The target was the anti-sigma factor antagonist, with this sequence: MSVDRADPDTAVIRVSGDLAYTTASPLHAEIDRALQARPGLLVLDFAGLQFIDSTGLSVIVHAWREGQKSGIVLRLRAVPRFLETILDMTGVTGLLARPVGPGAPVTSEPDGQPTVTA

The starting binder was this nanobody, numbered sequentially along its chain: EVQLVESGGGLVQPGGSLRLSCAASGFTSDNAIDYWVRQAPGKGLEWVATILKEYDFEYYVDSVKGRFTISRDNAKKSLYLQMNSLRAEDTAVYYCARLGSTRDSDSKQQTLKVYRGQGTLVTVSS

Structure prediction before any mutation:
Amino acid sequence: MSVDRADPDTAVIRVSGDLAYTTASPLHAEIDRALQARPGLLVLDFAGLQFIDSTGLSVIVHAWREGQKSGIVLRLRAVPRFLETILDMTGVTGLLARPVGPGAPVTSEPDGQPTVTA
Amino acid sequence: EVQLVESGGGLVQPGGSLRLSCAASGFTSDNAIDYWVRQAPGKGLEWVATILKEYDFEYYVDSVKGRFTISRDNAKKSLYLQMNSLRAEDTAVYYCARLGSTRDSDSKQQTLKVYRGQGTLVTVSS
């Protein structure tokens, strides 16, 4: 995996090989580091991706959740067909399509969470 | 032998509740991508909900958000869908599903497998 910093507002992380239980922690750490720089856009590039499991999918969702907290847009690039199928079947495609905090200044949670009525 | 078996469907009035269960057996690898889909009469499959164990995170199609809750009991190898405030538009056959990928060690080729039960019918009608 590698990180590309050609544009200071965009962080690109290139993912290759397997994104699974034994390999997901390095990507998780790279995502957290990239987000600390507070880019406007984080791109995960999957051109080299060969395999993914639930651990790997969870890391993608993690990137989305942390981006939402920080006003950082997550985009996926070069998504192979098998991953596209997985994202569609599991509903991640719809999750990733949500706009990132259009009114959120920094770290706010989205409005209208019905499950936080404690 | 790999099986997913749904139960808990039935006829219920609008505003009512049902809890669907899905028992998983015969799996030899850890496939943790579990979700529910549904098919309304004459329609295609619609994704309903997914649960991601490692982050204790679940997400839903917008039309059921706030009414449905997906959960999983790993000890019982069971997936659940609690459906509250049911509406006529929720009428469908509900399928539990598990998405797994296997890698052929000889060719290193990935094989995408969708495991889906036979479904359980939910009818919401006055």

All structures and binding effects here are model predictions, and experiments might show something different.

The first mutant was p.Tyr35Asp/p.Glu54Ser/p.Phe57Glu, and by the model's reckoning it was a far weaker binder than the starting design. The binder's Tyr35 had rested against target Met89 and Thr90, its Glu54 had hydrogen-bonded to target Thr55, and its Phe57 had covered target Val61 and Arg65. The mutant could not be placed reliably on the target. Replacing two aromatic rings with acids plausibly spoiled the nonpolar packing, and the starting design remained the current lead.

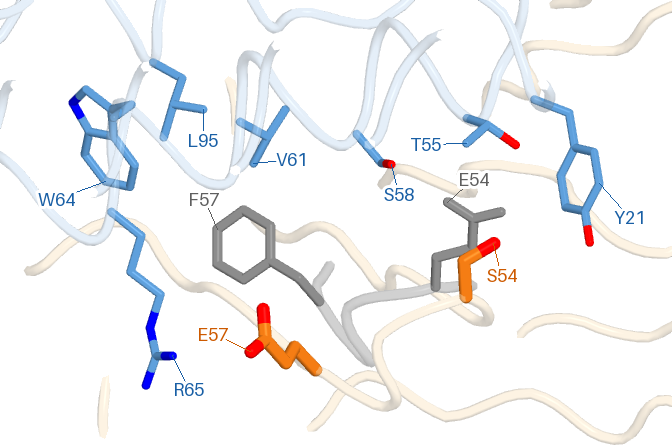
The p.Phe57Glu and p.Glu54Ser sites, with old side chains in gray, new ones in orange, and target residues including Thr55, Val61 and Arg65 in blue. These views use one predicted model apiece and draw its polar contacts as dashes; only those that persist from model to model count as bonds in the text.

Next came p.Ala32Tyr, in CDR1. Benchmarked against the current lead, it ranked higher for predicted binding and was carried forward. Both the alanine and the much larger tyrosine only grazed target Ser54, so the contacts did not explain the gain.

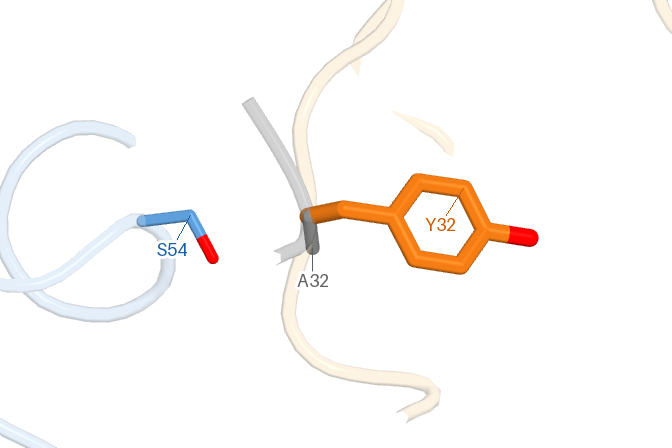
The p.Ala32Tyr mutation beside target Ser54.

The p.Tyr35Val/p.Tyr59Ser mutant was annotated by the model as probably a much worse binder. In CDR2, Tyr59 had lain against target Val61, Gly91, Val92 and Leu95 while hydrogen-bonding to the backbone of target Thr90. Serine kept none of this, presumably because its hydroxyl had no ring to carry it that far. Binder position 35 also traded target Met89 for Thr90, so either mutation could have contributed.

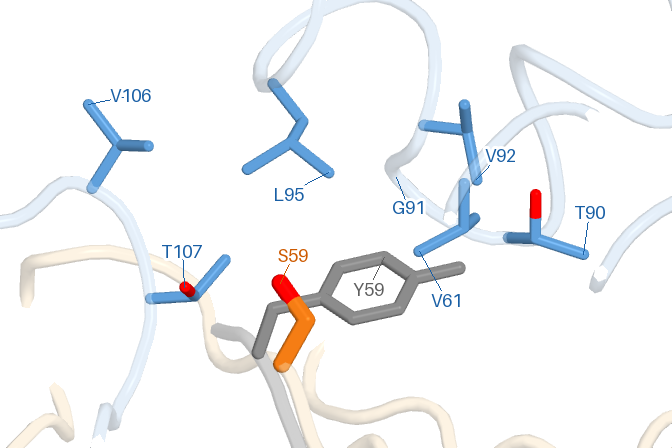
The p.Tyr59Ser mutation with target residues including Val61, Thr90, Val92 and Leu95.

For p.Glu54Ser/p.Thr102Gly/p.Thr111Ile, the computed binding call was an improvement, and all three mutations entered the current lead. Binder residue 54 only skimmed target Thr55 and Ser58, before and after. In CDR3, Gly102 brushed target Phe51, while position 111 still made no lasting contact. The binder's unchanged Ser101, however, gained packing against target Phe51 and Asp53. A flexible glycine may have let the loop settle, though it was not tested alone.

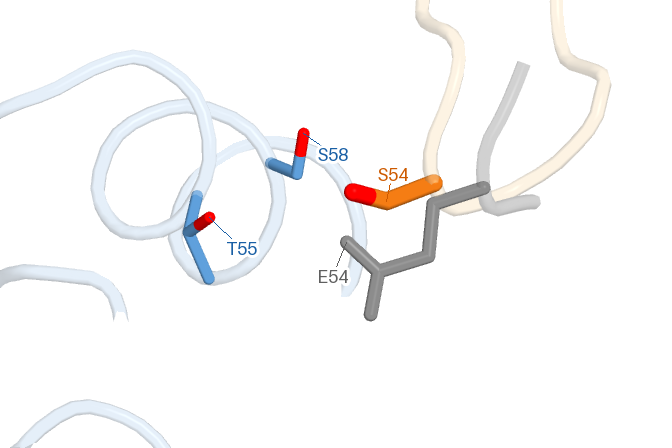
The p.Glu54Ser mutation near target Thr55 and Ser58.

Then p.Ser54Glu put the binder's glutamate back. By the model's reckoning, this mutant bound about as well as the current lead, which kept its serine. The longer side chain reached target Thr55, packing against it and forming a hydrogen bond, to no evident benefit. This suggested that the preceding gain had come from one or both CDR3 mutations.

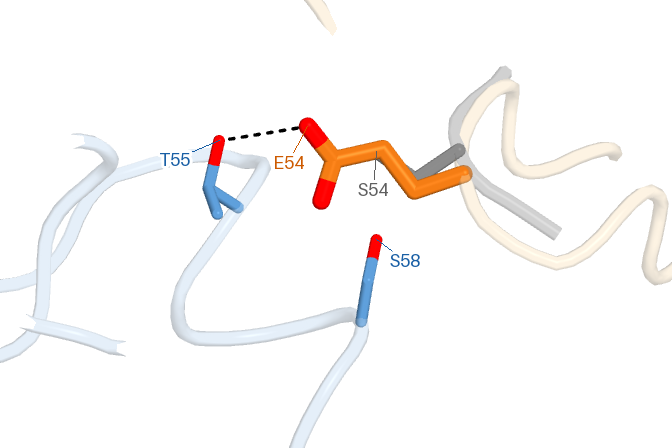
The p.Ser54Glu mutation near target Thr55 and Ser58.

Set against the current lead, p.Leu99Trp/p.Arg103Glu ranked about equally for predicted binding and was not kept. The binder's Leu99 had touched target Ile86, whereas tryptophan also reached target Ile52, Asp53, Ser54, Leu57 and Met89. Meanwhile, replacing binder Arg103 removed a salt bridge to target Asp18 and packing against target Phe51, and the nanobody shifted. Gains and losses may have cancelled, or neither may have mattered much.

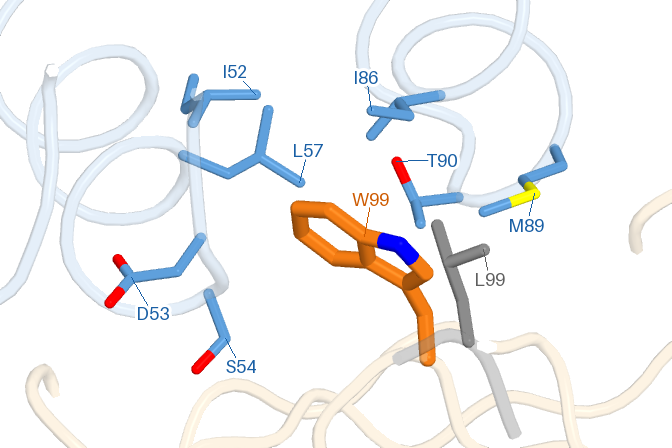
The p.Leu99Trp mutation among target residues including Ile52, Leu57, Ile86 and Met89.

The prediction for p.Phe57Glu/p.Gln110Trp marked it as probably a far worse binder. The binder's Glu57 formed a salt bridge with target Arg65, but gave up the ring's packing against that residue and target Val61. Its Gln110 had nestled against target Phe51, Ile52 and Phe82, with a hydrogen bond to the Ile52 backbone, and tryptophan retained only the Phe51 contact. A new charge pair apparently could not make up for these losses.

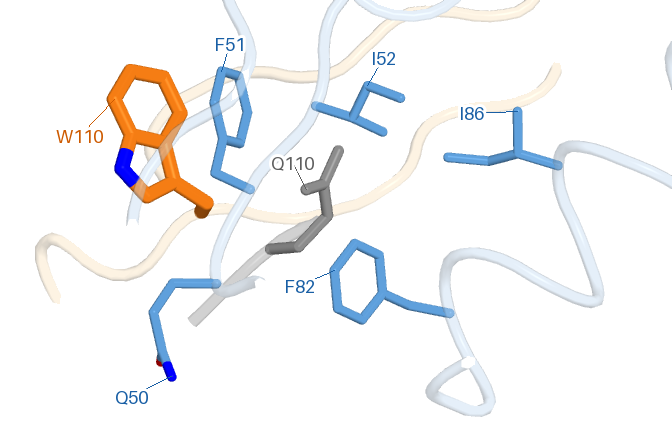
The p.Gln110Trp mutation with target residues including Phe51, Ile52 and Phe82.

With p.Tyr59Gln/p.Leu112Val, the model's call was greatly weakened binding relative to the current lead. The binder's Gln59 touched only target Leu95, losing the tyrosine's hydrogen bond and its packing along target Thr90, Gly91 and Val92. Binder Val112 kept the leucine's contacts with target Thr85 and Ile86 and added Phe82. That made position 59 the likelier cause, although the two mutations were not separated.

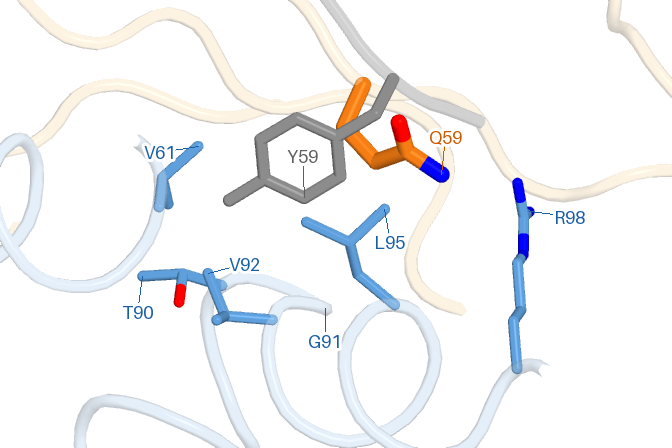
The p.Tyr59Gln mutation with target residues including Thr90, Gly91, Val92 and Leu95.

As the model reckoned it, p.Asn31Arg/p.Leu99Ile was a weaker binder than the current lead. The binder's Asn31 had hydrogen-bonded to target Asp53. Arginine did not pair with that acid, and instead leaned on target Tyr21 while its backbone bonded to target Ser54. At binder position 99, isoleucine, which branches closer to the backbone than leucine, loosened the contact with target Ile86. Either change could have been responsible.

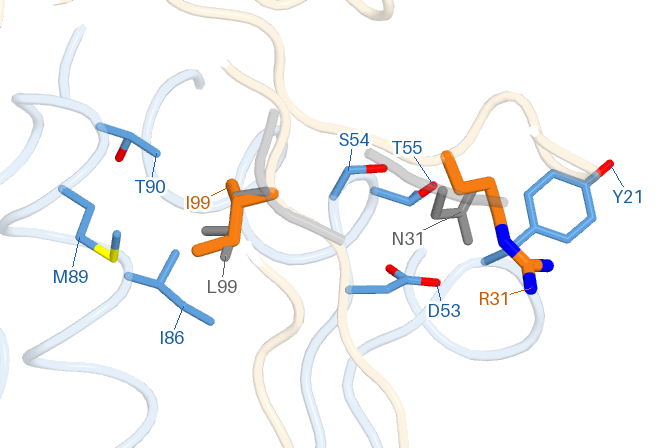
The p.Asn31Arg and p.Leu99Ile mutations with target residues including Tyr21, Asp53 and Ile86.

The next mutant, p.Tyr59Arg/p.Leu99Tyr/p.Ser101Gly, ranked far below the current lead for predicted binding. The binder's Arg59 lay against target Trp64 and Leu95, abandoning target Thr90 through Val92, and binder Asp62 lost its salt bridge to target Arg98. In CDR3, Gly101 dropped the serine's contacts, though Tyr99 took over the hydrogen bond to the backbone of target Ile52. Losing binder Tyr59 was again a plausible cause, among several.

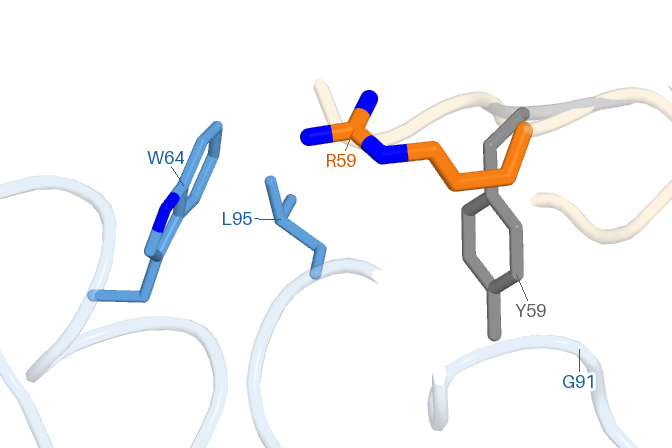
The p.Tyr59Arg mutation near target Trp64, Gly91 and Leu95, with the old binder laid onto the new pose.

The model annotated p.Arg103Lys/p.Val114Arg as probably a neutral change, and the current lead stood. Despite keeping the positive charge, binder Lys103 held neither the salt bridge to target Asp18 nor the contact with target Phe51. Binder Arg114 rested on target Met89, as valine had. The salt bridge therefore looked dispensable, at least in this combination.

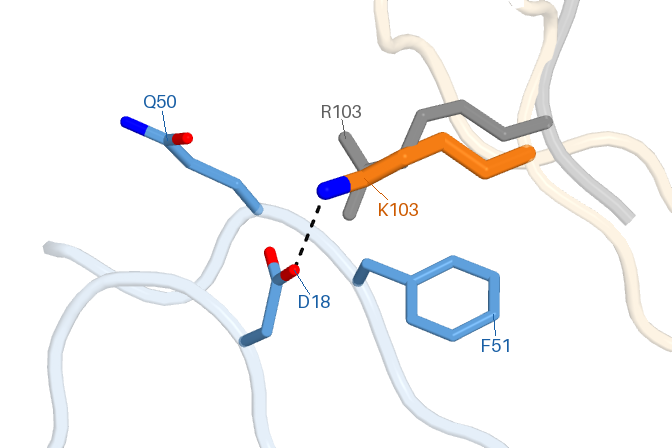
The p.Arg103Lys mutation with target Asp18, Gln50 and Phe51.

For p.Ser54Gly/p.Gly102Leu, the computed call was essentially unchanged binding, and neither mutation was retained. Binder position 54 stayed at the fringe of target Thr55, and position 102 only brushed target Phe51, even as a leucine. Elsewhere, binder Leu52 gained packing while binder Tyr55 lost its hydrogen bond to target His28. Since leucine was tolerated at 102, glycine's flexibility became a less convincing explanation for the earlier gain.

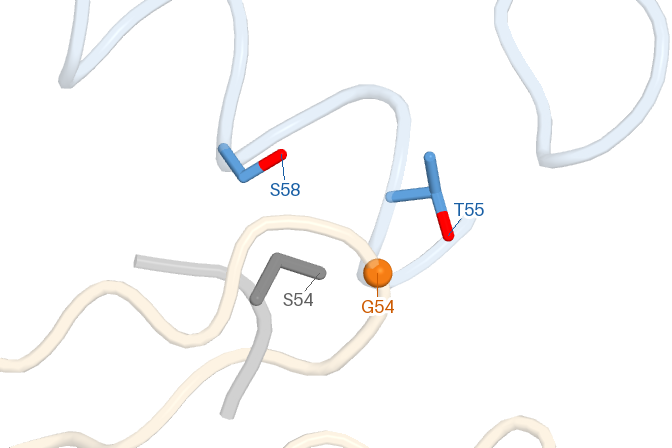
The p.Ser54Gly mutation near target Thr55 and Ser58.

By the model's estimate, p.Asn31Thr/p.Ile33Val was about as good a binder as the current lead and did not replace it. The binder's Thr31 exchanged the asparagine's hold on target Asp53 for a backbone hydrogen bond to target Ser54. Its Val33 met target Ser54, Leu57 and Thr90 just as isoleucine had, so a slightly smaller branched side chain seemed sufficient there.

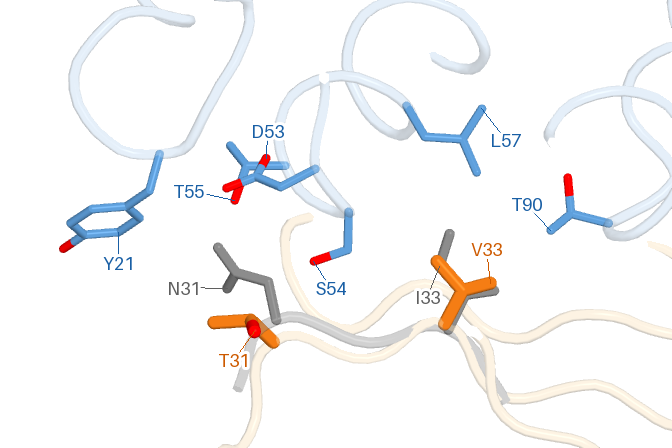
The p.Ile33Val and p.Asn31Thr mutations with target residues including Asp53, Ser54, Leu57 and Thr90.

Benchmarked against the current lead, p.Arg103Trp ranked lower for predicted binding. Tryptophan found no stable partner, the arginine's contacts with target Asp18 and Phe51 disappeared, and the nanobody moved, rearranging its CDR1 contacts. Mutants carrying glutamate or lysine here had lost the same partners without a net penalty. The bulky ring was thus a likelier problem than the missing salt bridge, although both of those mutants had carried a second mutation.

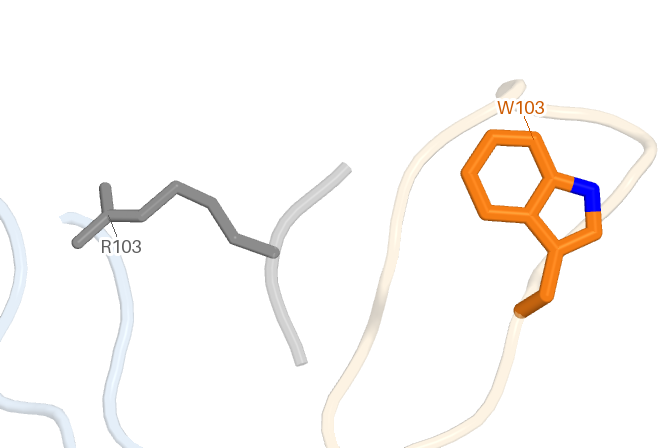
The p.Arg103Trp mutation with the old binder laid onto the new pose and no target residue close enough to draw.

The p.Leu99Thr mutant was labelled probably neutral for predicted binding, and leucine stayed. Threonine preserved the contact with target Ile86. Around it, binder Tyr35 and Thr50 gained packing against target Thr90, while binder Gln110 lost its hydrogen bond to the target backbone. Position 99 apparently did not require a large hydrophobic side chain.

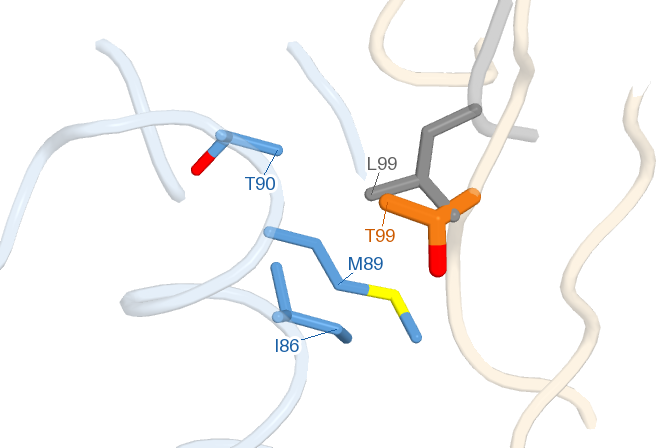
The p.Leu99Thr mutation with target Ile86, Met89 and Thr90.

For p.Ser101Phe/p.Val114Ala, the model's call was improved binding, and this mutant became the current lead. The binder's Ser101 had touched target Phe51 and Asp53 and hydrogen-bonded to the backbone of target Ile52. Phenylalanine instead spanned target Asp53, Ser54 and Ile86. Binder Ala114 largely withdrew from target Met89, which binder Leu99 now contacted. Covering nonpolar surface with a ring may have outweighed the lost hydrogen bond, though the two mutations arrived together.

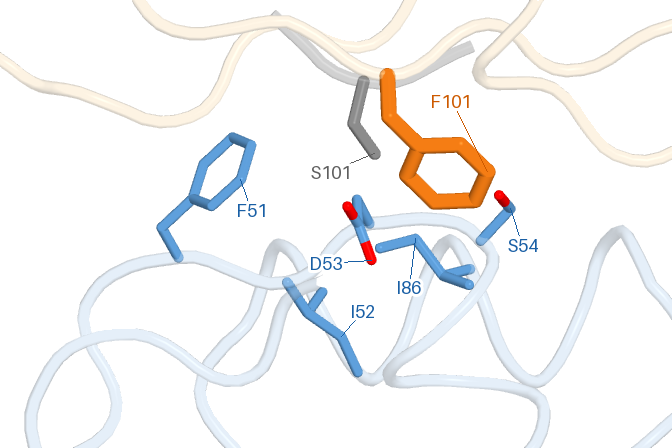
The p.Ser101Phe mutation with target Phe51, Ile52, Asp53, Ser54 and Ile86.

By the model's reckoning, p.Ala114Leu bound about as well as the current lead, so alanine remained. Leucine restored packing against target Met89, but binder Leu99 lost its own contact with that methionine. The two positions seemed able to stand in for each other, and this indifference to size at 114 pointed indirectly to binder Phe101 as the source of the preceding gain.

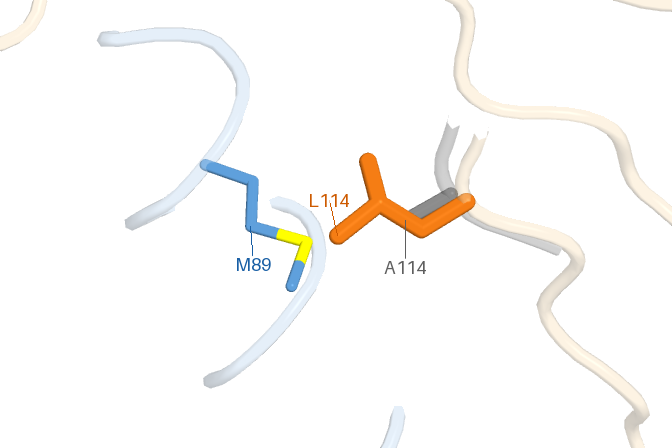
The p.Ala114Leu mutation beside target Met89.

Compared with the current lead, p.Tyr35Val/p.Tyr59Leu ranked lower for predicted binding. The binder's Val35 made only glancing contact with target Met89 and Thr90. Its Leu59 touched target Val116, giving up the tyrosine's place against target Val61, Gly91, Val92 and Leu95 and its hydrogen bond to the Thr90 backbone. Hydrophobic character alone apparently could not replace this pair of tyrosines.

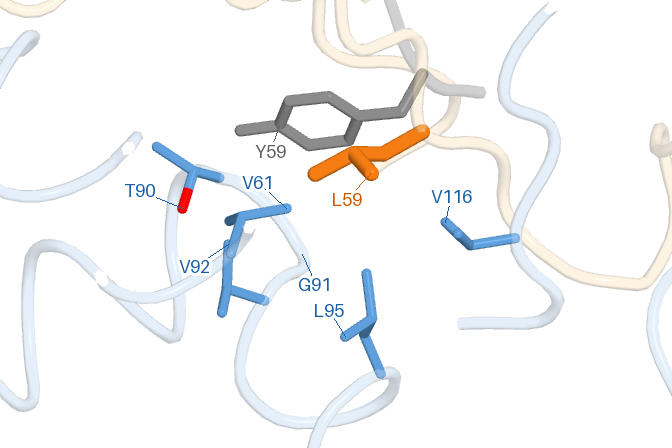
The p.Tyr59Leu mutation with target residues including Val61, Thr90, Leu95 and Val116.

The best design overall carried p.Ala32Tyr/p.Glu54Ser/p.Ser101Phe/p.Thr102Gly/p.Thr111Ile/p.Val114Ala. It ranked far above the starting nanobody for predicted binding, and its interface was modelled with confidence.

Its sequence was: EVQLVESGGGLVQPGGSLRLSCAASGFTSDNYIDYWVRQAPGKGLEWVATILKSYDFEYYVDSVKGRFTISRDNAKKSLYLQMNSLRAEDTAVYYCARLGFGRDSDSKQQILKAYRGQGTLVTVSS

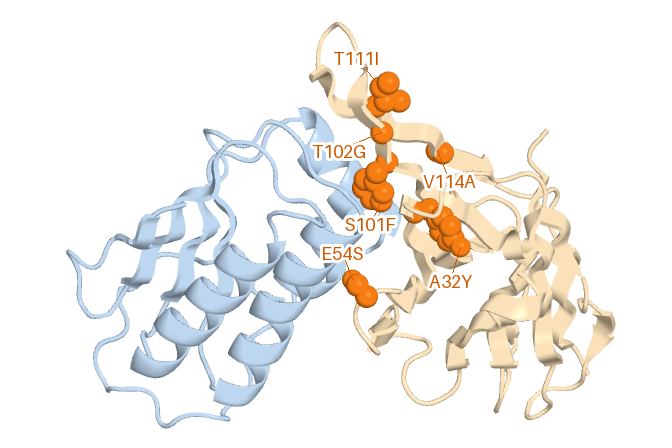
The whole final complex, with the target in pale blue, the binder in pale orange, and side chains that differ from the start as orange spheres.

So what did this target want from a binder? Above all, the predictions favored aromatic side chains against the surface formed by target Val61, Arg65, Met89 through Val92, and Leu95. The binder's Tyr59 combined ring packing with a hydrogen bond to the backbone of target Thr90, its Phe57 covered the neighboring helix, and its Tyr35 met target Met89. Every mutant that replaced any of these fared worse, though none was changed alone. Binder Trp47, Thr50, Leu52 and Tyr55 added contacts in and around this patch, and binder Asp62 paired with target Arg98, but these positions were never varied.

In CDR3, the predictions favored phenylalanine at 101, introduced alongside alanine at 114, with Leu99 and Leu112 joining it around target Ile86 and Gln110 bonding to the backbone of target Ile52. They also favored tyrosine at binder position 32, and the combination containing Gly102 and Ile111, for reasons the contacts left unclear. Binder positions 54 and 114 accepted quite different side chains.

The changes to avoid, on these predictions, were trading the binder's core aromatic rings for charged, polar or aliphatic side chains, placing tryptophan at 103, and pairing Arg31 with Ile99. An added hydrogen bond or salt bridge was no guarantee of stronger predicted binding, and every design that advanced kept that aromatic core intact.